A tyrosine on a helix near the N-terminus stood at the centre of this site, its ring surrounded by the binder's heavy-chain loops. The target was a Cro/CI family transcriptional regulator, and the binder was an antibody Fv. All structures here were computed, and all outcomes were estimated from the modelled interface rather than measured.

Target: MRNNLKYYRELRGLTTRELAKRSRVSQAHIVFIEQEKRAPTIPIARRIAKALDCELDEIFPEEYEHLKI

Starting binder: VH: EVQLVESGGGLVQPGGSLRLSCATSGYNFELSTIHWVRQAPGKGLEWVASIVVGIEVTNYNQRFKGRFTISLDKSKRTAYLQMNSLRAEDTAVYYCASGQLKTLEYWGQGTLVTVSS VL: DIQMTQSPSSLSASVGDRVTITCRASQSLSSYGTQSLHWYQQKPGKAPKVLISYASSLESGVPSRFSGSGSGTDFTLTISSLQPEDFATYYCQHNRRHTATFGQGTKVEIK

This is the structural model for those sequences.
Amino acid sequence: MRNNLKYYRELRGLTTRELAKRSRVSQAHIVFIEQEKRAPTIPIARRIAKALDCELDEIFPEEYEHLKI
Amino acid sequence: EVQLVESGGGLVQPGGSLRLSCATSGYNFELSTIHWVRQAPGKGLEWVASIVVGIEVTNYNQRFKGRFTISLDKSKRTAYLQMNSLRAEDTAVYYCASGQLKTLEYWGQGTLVTVSS
Amino acid sequence: DIQMTQSPSSLSASVGDRVTITCRASQSLSSYGTQSLHWYQQKPGKAPKVLISYASSLESGVPSRFSGSGSGTDFTLTISSLQPEDFATYYCQHNRRHTATFGQGTKVEIK
Repeated sequence: MRNNLKYYRELRGLTTRELAKRSRVSQAHIVFIEQEKRAPTIPIARRIAKALDCELDEIFPEEYEHLKI
Repeated sequence: EVQLVESGGGLVQPGGSLRLSCATSGYNFELSTIHWVRQAPGKGLEWVASIVVGIEVTNYNQRFKGRFTISLDKSKRTAYLQMNSLRAEDTAVYYCASGQLKTLEYWGQGTLVTVSS
Repeated sequence: DIQMTQSPSSLSASVGDRVTITCRASQSLSSYGTQSLHWYQQKPGKAPKVLISYASSLESGVPSRFSGSGSGTDFTLTISSLQPEDFATYYCQHNRRHTATFGQGTKVEIK
């Protein structure tokens, strides 16, 4: 699944390790999501969005648009 | 030093078109969002459009539906605002602004657009 | 979508006065506990500048007499002791729904 996670992480000036710490999501999980090898659950996506100060559909434009969290 | 410099403003008749330019320097252009914000004489700030530079995602104030288009030339580190079907109420100072976060951190000096017969 | 109302539209105050400006949104500006509401100052003939981000975070170089508070739909900018250089128009701005919408502004005049 395409996403903008890497772009917004870099926009905020965070490494994957720093984002992992802020979001309480493992670094490995963040790397898999950025590589489009794993889609996050809704709770994981929310923690990432909060940590990046983004709306879910900025990071995951096609996956979460209809859920409106 | 961060600089944003608007140009392309001027006098235009109703129904006409103008293209504004925002030349940027001194910061990470690829990791930024560029906005156009206008201010009519004696009035408040009105957001017009934005573009997330690195992924080229555009957003528009629906009030300007279909008349205004934001675009980039990445090789020149420049954003544009194409304004078509101009009306007298589009008379304003047009600012470009940019930032890496959700705030509009850097601003240009503005360029005046006057739409008058 | 999200309507924003600043109060008052204008005010006059004396040097040393405490000034309070409010911003009310028609829907919550909270996004995962973060308040997506920012305050700007614009002096005559100048471009705006950011004073306060995320409701309450004071920007670098901004005097400590400025403070922000609020959450959800109701936000306040306070100038604890008004100075002559604070003559300006103040705007709130939100970022919800992929926008950068400004309130209508509050003009502060020094008596």

Binder residues are marked HC (heavy chain) or LC (light chain) and numbered sequentially along each chain, not by an antibody scheme. Unmarked residues belong to the target. The heavy chain covered Tyr7 and its neighbours Tyr8 and Leu11. The light chain faced Arg46, Lys50 and an acidic stretch of Asp53, Glu55, Asp57 and Glu58, which HC Lys102 also reached. Each design was built on, and compared with, the best so far, called the parent.

The first design was HC V52I + LC Y32W + LC T34H. HC Val52 had packed against Tyr7, LC Tyr32 had rested on Arg46 and Lys50, and LC Thr34 had grazed Asp53. This binder was predicted to underperform the parent. It had no reliable pose, so its contacts could not be read. All three side chains grew, making crowding plausible, but no single one could be blamed.

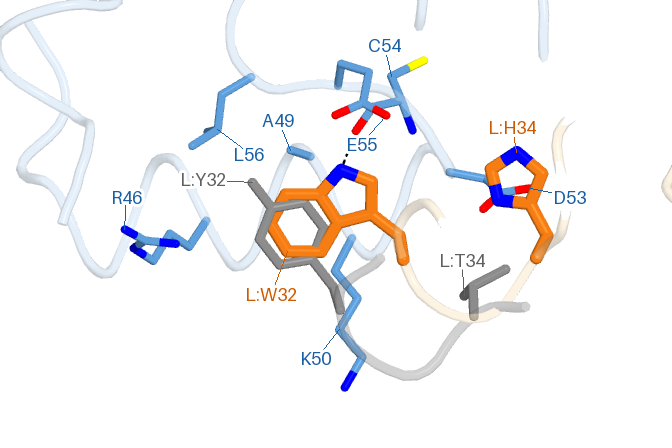
LC Y32W + LC T34H near Arg46, Lys50 and Asp53, with old side chains in gray, new ones in orange and target residues in blue. In every panel, a dashed line is a polar contact in that particular model; the text follows the consensus of the predictions, so the two can differ.

LC Y32D put a short, acidic side chain in place of the CDR-L1 ring that lay on Arg46 and Lys50. The predicted outcome for engagement of the target was no appreciable change, and the parent stayed. LC Asp32 packed on Lys50 and hydrogen-bonded to it through the backbone, but lost Arg46 and formed no salt bridge. The ring thus seemed dispensable, and an opposite charge nearby was not enough to bring a gain.

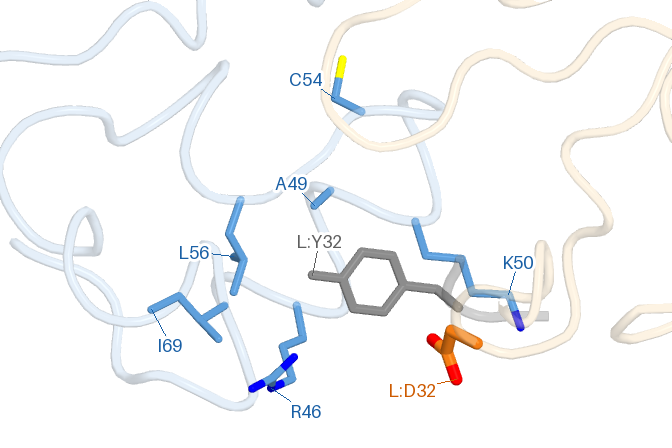
LC Y32D with Arg46, Ala49 and Lys50.

HC V52L + HC V53I enlarged adjacent valines in CDR-H2, the first packed against Tyr7 and the second only brushing it. Binding was modelled for the pair, which hurt it. No dependable placement emerged. Both substitutions kept the hydrophobic character, so size or shape was the likelier problem.

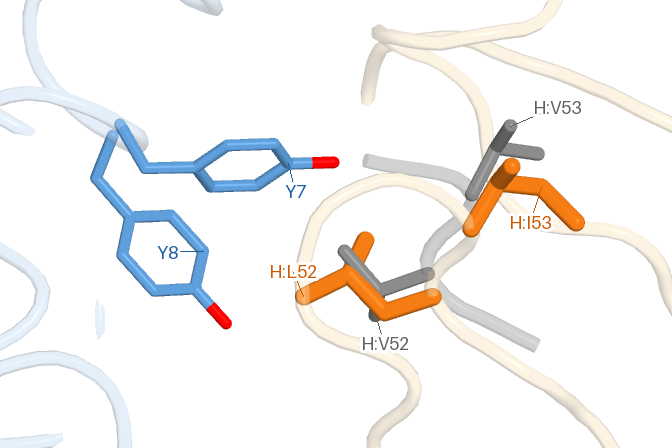
HC V52L + HC V53I beside Tyr7 and Tyr8.

LC H98W replaced a CDR-L3 histidine that hydrogen-bonded to Asp57 and lay against Glu58. The binder with this substitution was predicted to fall short of the parent. Its pose was uncertain, but the loss belonged to one position. Tryptophan can also donate a hydrogen bond, yet its larger, greasier ring probably fitted poorly among the carboxylates.

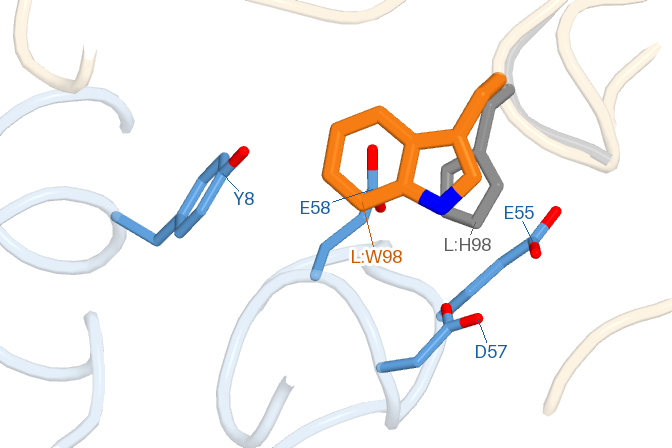
LC H98W laid onto the parent's pose, with Glu55, Asp57 and Glu58.

HC G54I + LC Y54R altered both chains. The backbone of HC Gly54 had hydrogen-bonded to Tyr7, while LC Tyr54 had packed on Asp53 and hydrogen-bonded to it. The computed outcome was a large loss, with no trustworthy arrangement of the complex. Glycine allows close approaches and backbone angles that isoleucine resists, and arginine would give up the ring's packing even if its charge suited Asp53. Either could have been responsible.

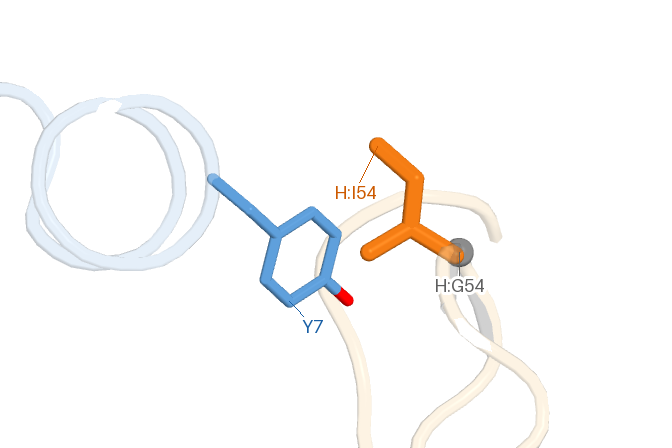
HC G54I laid onto the parent's pose, next to Tyr7.

HC I55L exchanged one isomer for another at the CDR-H2 position touching Asn4, Tyr7 and Tyr8. The substitution helped predicted binding, and this design became the parent. HC Leu55 met the same residues, so the contacts alone did not explain the gain. Leucine branches one carbon farther from the backbone, which may have let it settle more comfortably against the tyrosines.

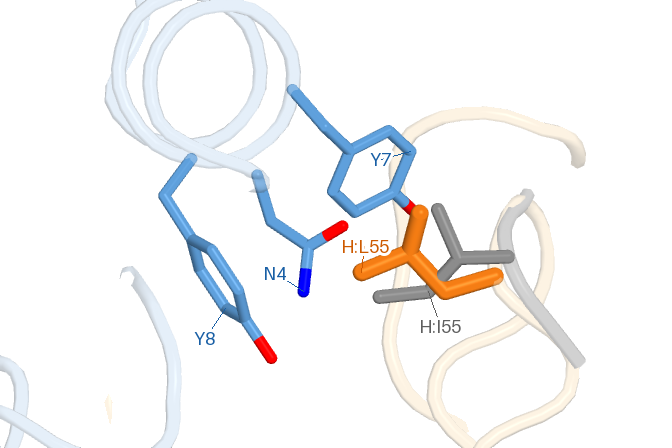
HC I55L against Asn4, Tyr7 and Tyr8.

LC R97K changed a CDR-L3 residue whose backbone hydrogen-bonded to Glu55. This binder was predicted roughly to match the parent and was not carried forward. Lysine kept the same bond, as one would expect of a main-chain contact. It also kept the positive charge, so the need for that charge went untested.

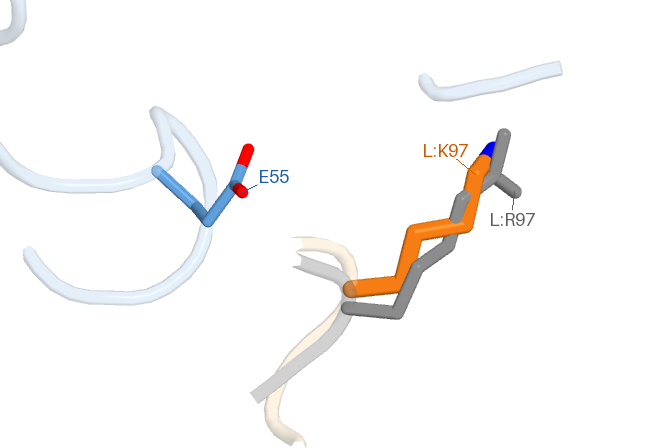
LC R97K near Glu55.

HC T58I + HC Q100R + HC L101T came next. HC Thr58 had made no lasting contact, and HC Leu101 had only skimmed Arg12. HC Gln100, in CDR-H3, had packed on Leu11 and bonded through its backbone to Arg12. The predicted outcome was a large improvement, and all three substitutions entered the parent.

HC Arg100 preserved the glutamine's contacts and added hydrogen bonds to the backbone of Glu10 and Leu11. Those residues lay near the end of a helix, where exposed carbonyls welcome a positively charged donor. HC Ile58 stayed clear of the target, and HC Thr101 still only skimmed Arg12. The arginine was therefore the likeliest source of the gain, although it was never tested alone.

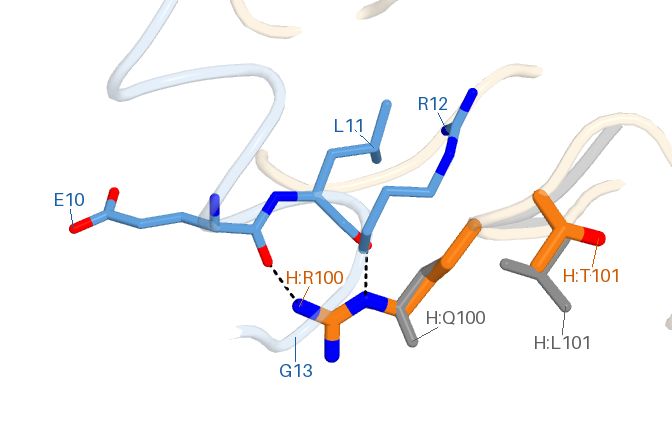
HC Q100R + HC L101T with Glu10, Leu11, Arg12 and Gly13.

HC V57I added one methylene to a CDR-H2 residue that had no consistent contact with the target. Binding was computed for this substitution, which hurt it badly. HC Ile57 just reached Asn4 and Tyr8, and such faint contacts did not account for so large a loss. The extra bulk may have disturbed the loop carrying HC Leu55.

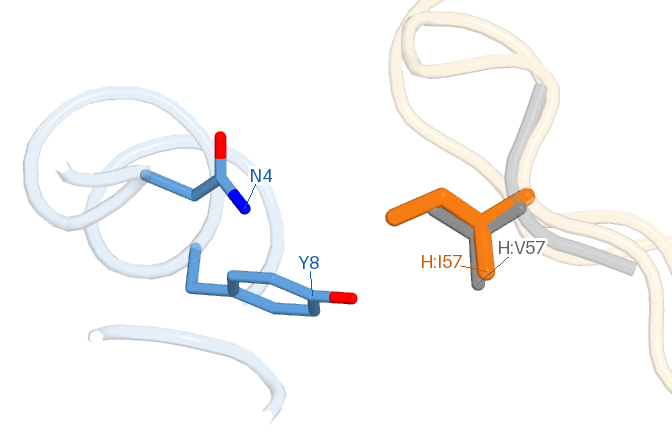
HC V57I near Asn4 and Tyr8.

HC G54R + HC R100Y replaced the glycine bonded to Tyr7 and the arginine that engaged Glu10, Leu11 and Arg12. The resulting binder was predicted to underperform the parent by a wide margin, and its position on the target was unresolved. Tyrosine could hardly have reproduced the arginine's bonds to the helix end, and a long side chain at HC position 54 may have been hard to accommodate. The two effects could not be separated.

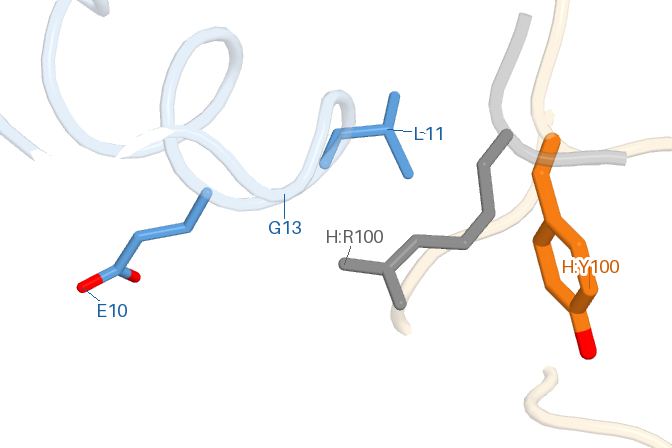
HC R100Y with Glu10, Leu11 and Gly13.

HC L31V + HC T33G + LC R97W shrank two CDR-H1 residues and enlarged one in CDR-L3. HC Leu31 had packed on Tyr7, Glu10 and Leu11, HC Thr33 had lightly touched Leu11, and LC Arg97 had supplied a backbone bond to Glu55. The expected effect on engagement was a steep loss, and no convincing pose was found. The smaller residues may have left Leu11 poorly covered, while tryptophan removed a positive charge near the acidic stretch.

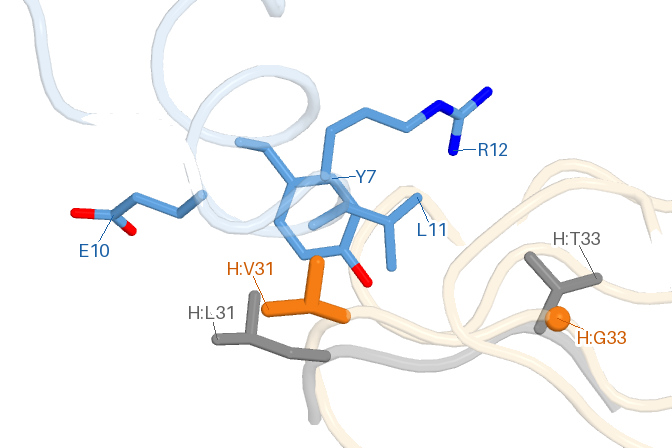
HC L31V + HC T33G laid onto the parent's pose, with Tyr7, Glu10, Leu11 and Arg12.

HC V52S + HC G54P changed the valine that packed on Tyr7 and the glycine that hydrogen-bonded to it. The pair severely hurt predicted binding and left the pose in doubt. Serine offers little nonpolar surface to a ring, and proline restricts the backbone and lacks an amide hydrogen. Both probably suited this loop poorly, though neither was isolated.

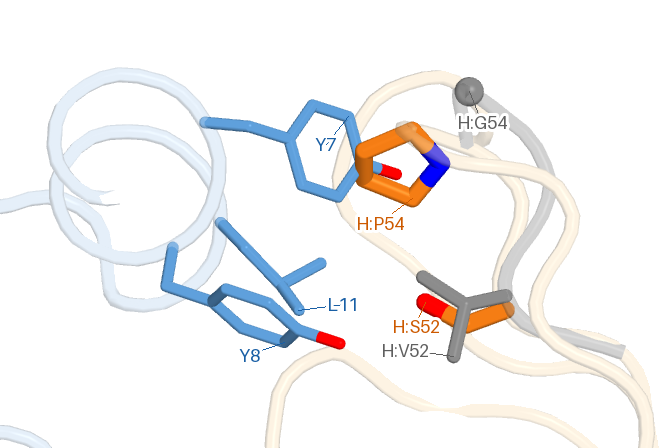
HC V52S + HC G54P laid onto the parent's pose, with Tyr7, Tyr8 and Leu11.

HC L55W + LC S36Y + LC Y54H placed new rings on both sides of the site. HC Leu55 had lain against Asn4, Tyr7 and Tyr8. LC Ser36 had grazed Asp53, which LC Tyr54 both packed on and hydrogen-bonded to. This binder was predicted to fall far below the parent, with no credible docking. Tryptophan and tyrosine may have overfilled their spaces, and the shorter histidine may have failed to reach Asp53.

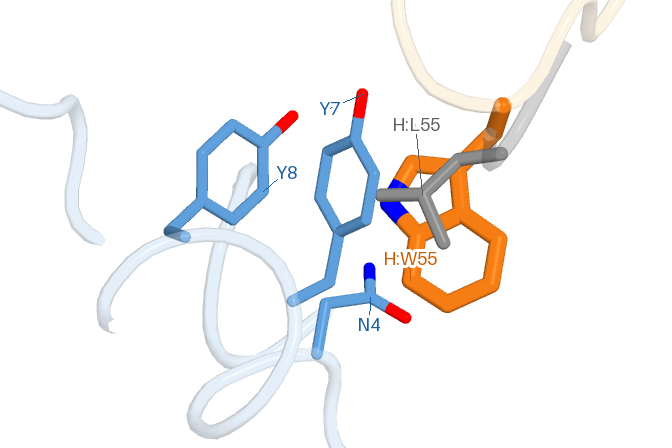
HC L55W against Asn4, Tyr7 and Tyr8.

In HC V53E + LC Y32H + LC R96F, the outgoing residues were a valine brushing Tyr7, a tyrosine on Arg46 and Lys50, and an arginine salt-bridged to Glu55. The modelled outcome was a heavy loss, and the binder could not be placed with certainty. Because LC position 32 had tolerated aspartate, suspicion fell more on the forfeited salt bridge or the new charge beside Tyr7, though histidine was not cleared.

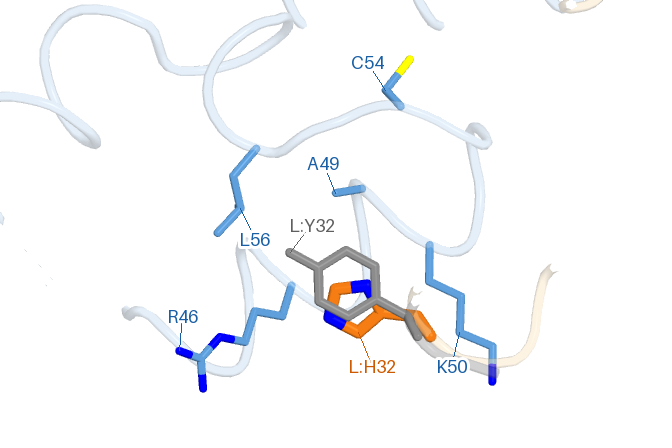
LC Y32H laid onto the parent's pose, with Arg46, Ala49 and Lys50.

HC T33I + HC I34T swapped neighbours in CDR-H1. The threonine had made only glancing contact with Leu11, and the isoleucine had no steady partner on the target. The swap helped predicted binding and was kept. HC Ile33 now packed on Leu11, while HC Thr34 remained out of contact. Better hydrophobic cover of Leu11 was the natural explanation, although the two substitutions were only tried together.

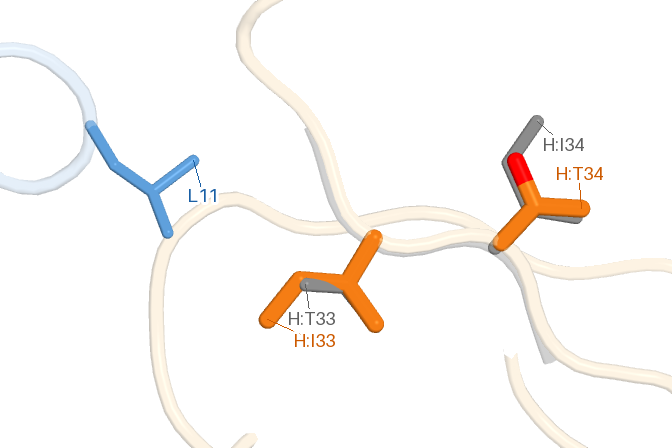
HC T33I + HC I34T near Leu11.

The best design overall carried HC T33I + I34T + I55L + T58I + Q100R + L101T, with the light chain unchanged. It had a confidently modelled interface and was predicted to bind far better than the starting Fv.

Final binder: VH: EVQLVESGGGLVQPGGSLRLSCATSGYNFELSITHWVRQAPGKGLEWVASIVVGLEVINYNQRFKGRFTISLDKSKRTAYLQMNSLRAEDTAVYYCASGRTKTLEYWGQGTLVTVSS VL: DIQMTQSPSSLSASVGDRVTITCRASQSLSSYGTQSLHWYQQKPGKAPKVLISYASSLESGVPSRFSGSGSGTDFTLTISSLQPEDFATYYCQHNRRHTATFGQGTKVEIK

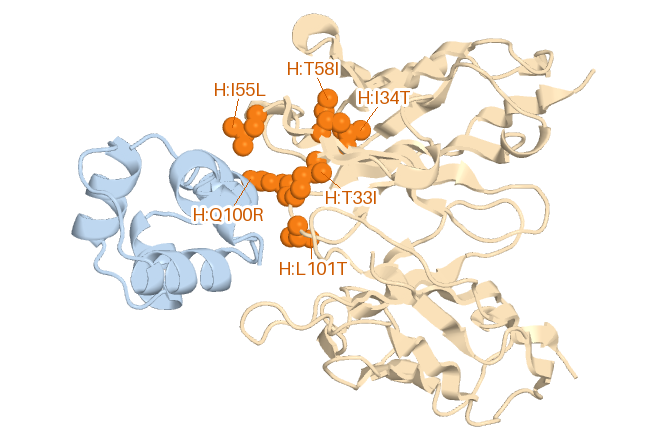
The whole final complex, with the target in pale blue, the binder in pale orange and side chains that differ from the start as orange spheres.

For this target, the predictions favored a close, aliphatic fit around Tyr7, Tyr8 and Leu11. HC Leu31, Ile33, Val52 and Leu55 provided it, with the clearest evidence for leucine over isoleucine at HC position 55. The backbones of HC Glu30 and Gly54 bonded to Tyr7, and a long, positive donor, HC Arg100, suited the helix end at Glu10 and Leu11.

Along the acidic stretch, the favored models kept donors and positive charges: LC Tyr54 at Asp53, LC Arg96 at Glu55, LC His98 at Asp57 and HC Lys102 at Glu58. There was some freedom at LC position 32, which accepted aspartate, and at LC position 97, which accepted lysine.

The predictions argued most directly against tryptophan at LC position 98 and isoleucine at HC position 57. They also disfavored every design that replaced HC Val52 or HC Gly54, or introduced a tryptophan elsewhere, although those substitutions always came with others.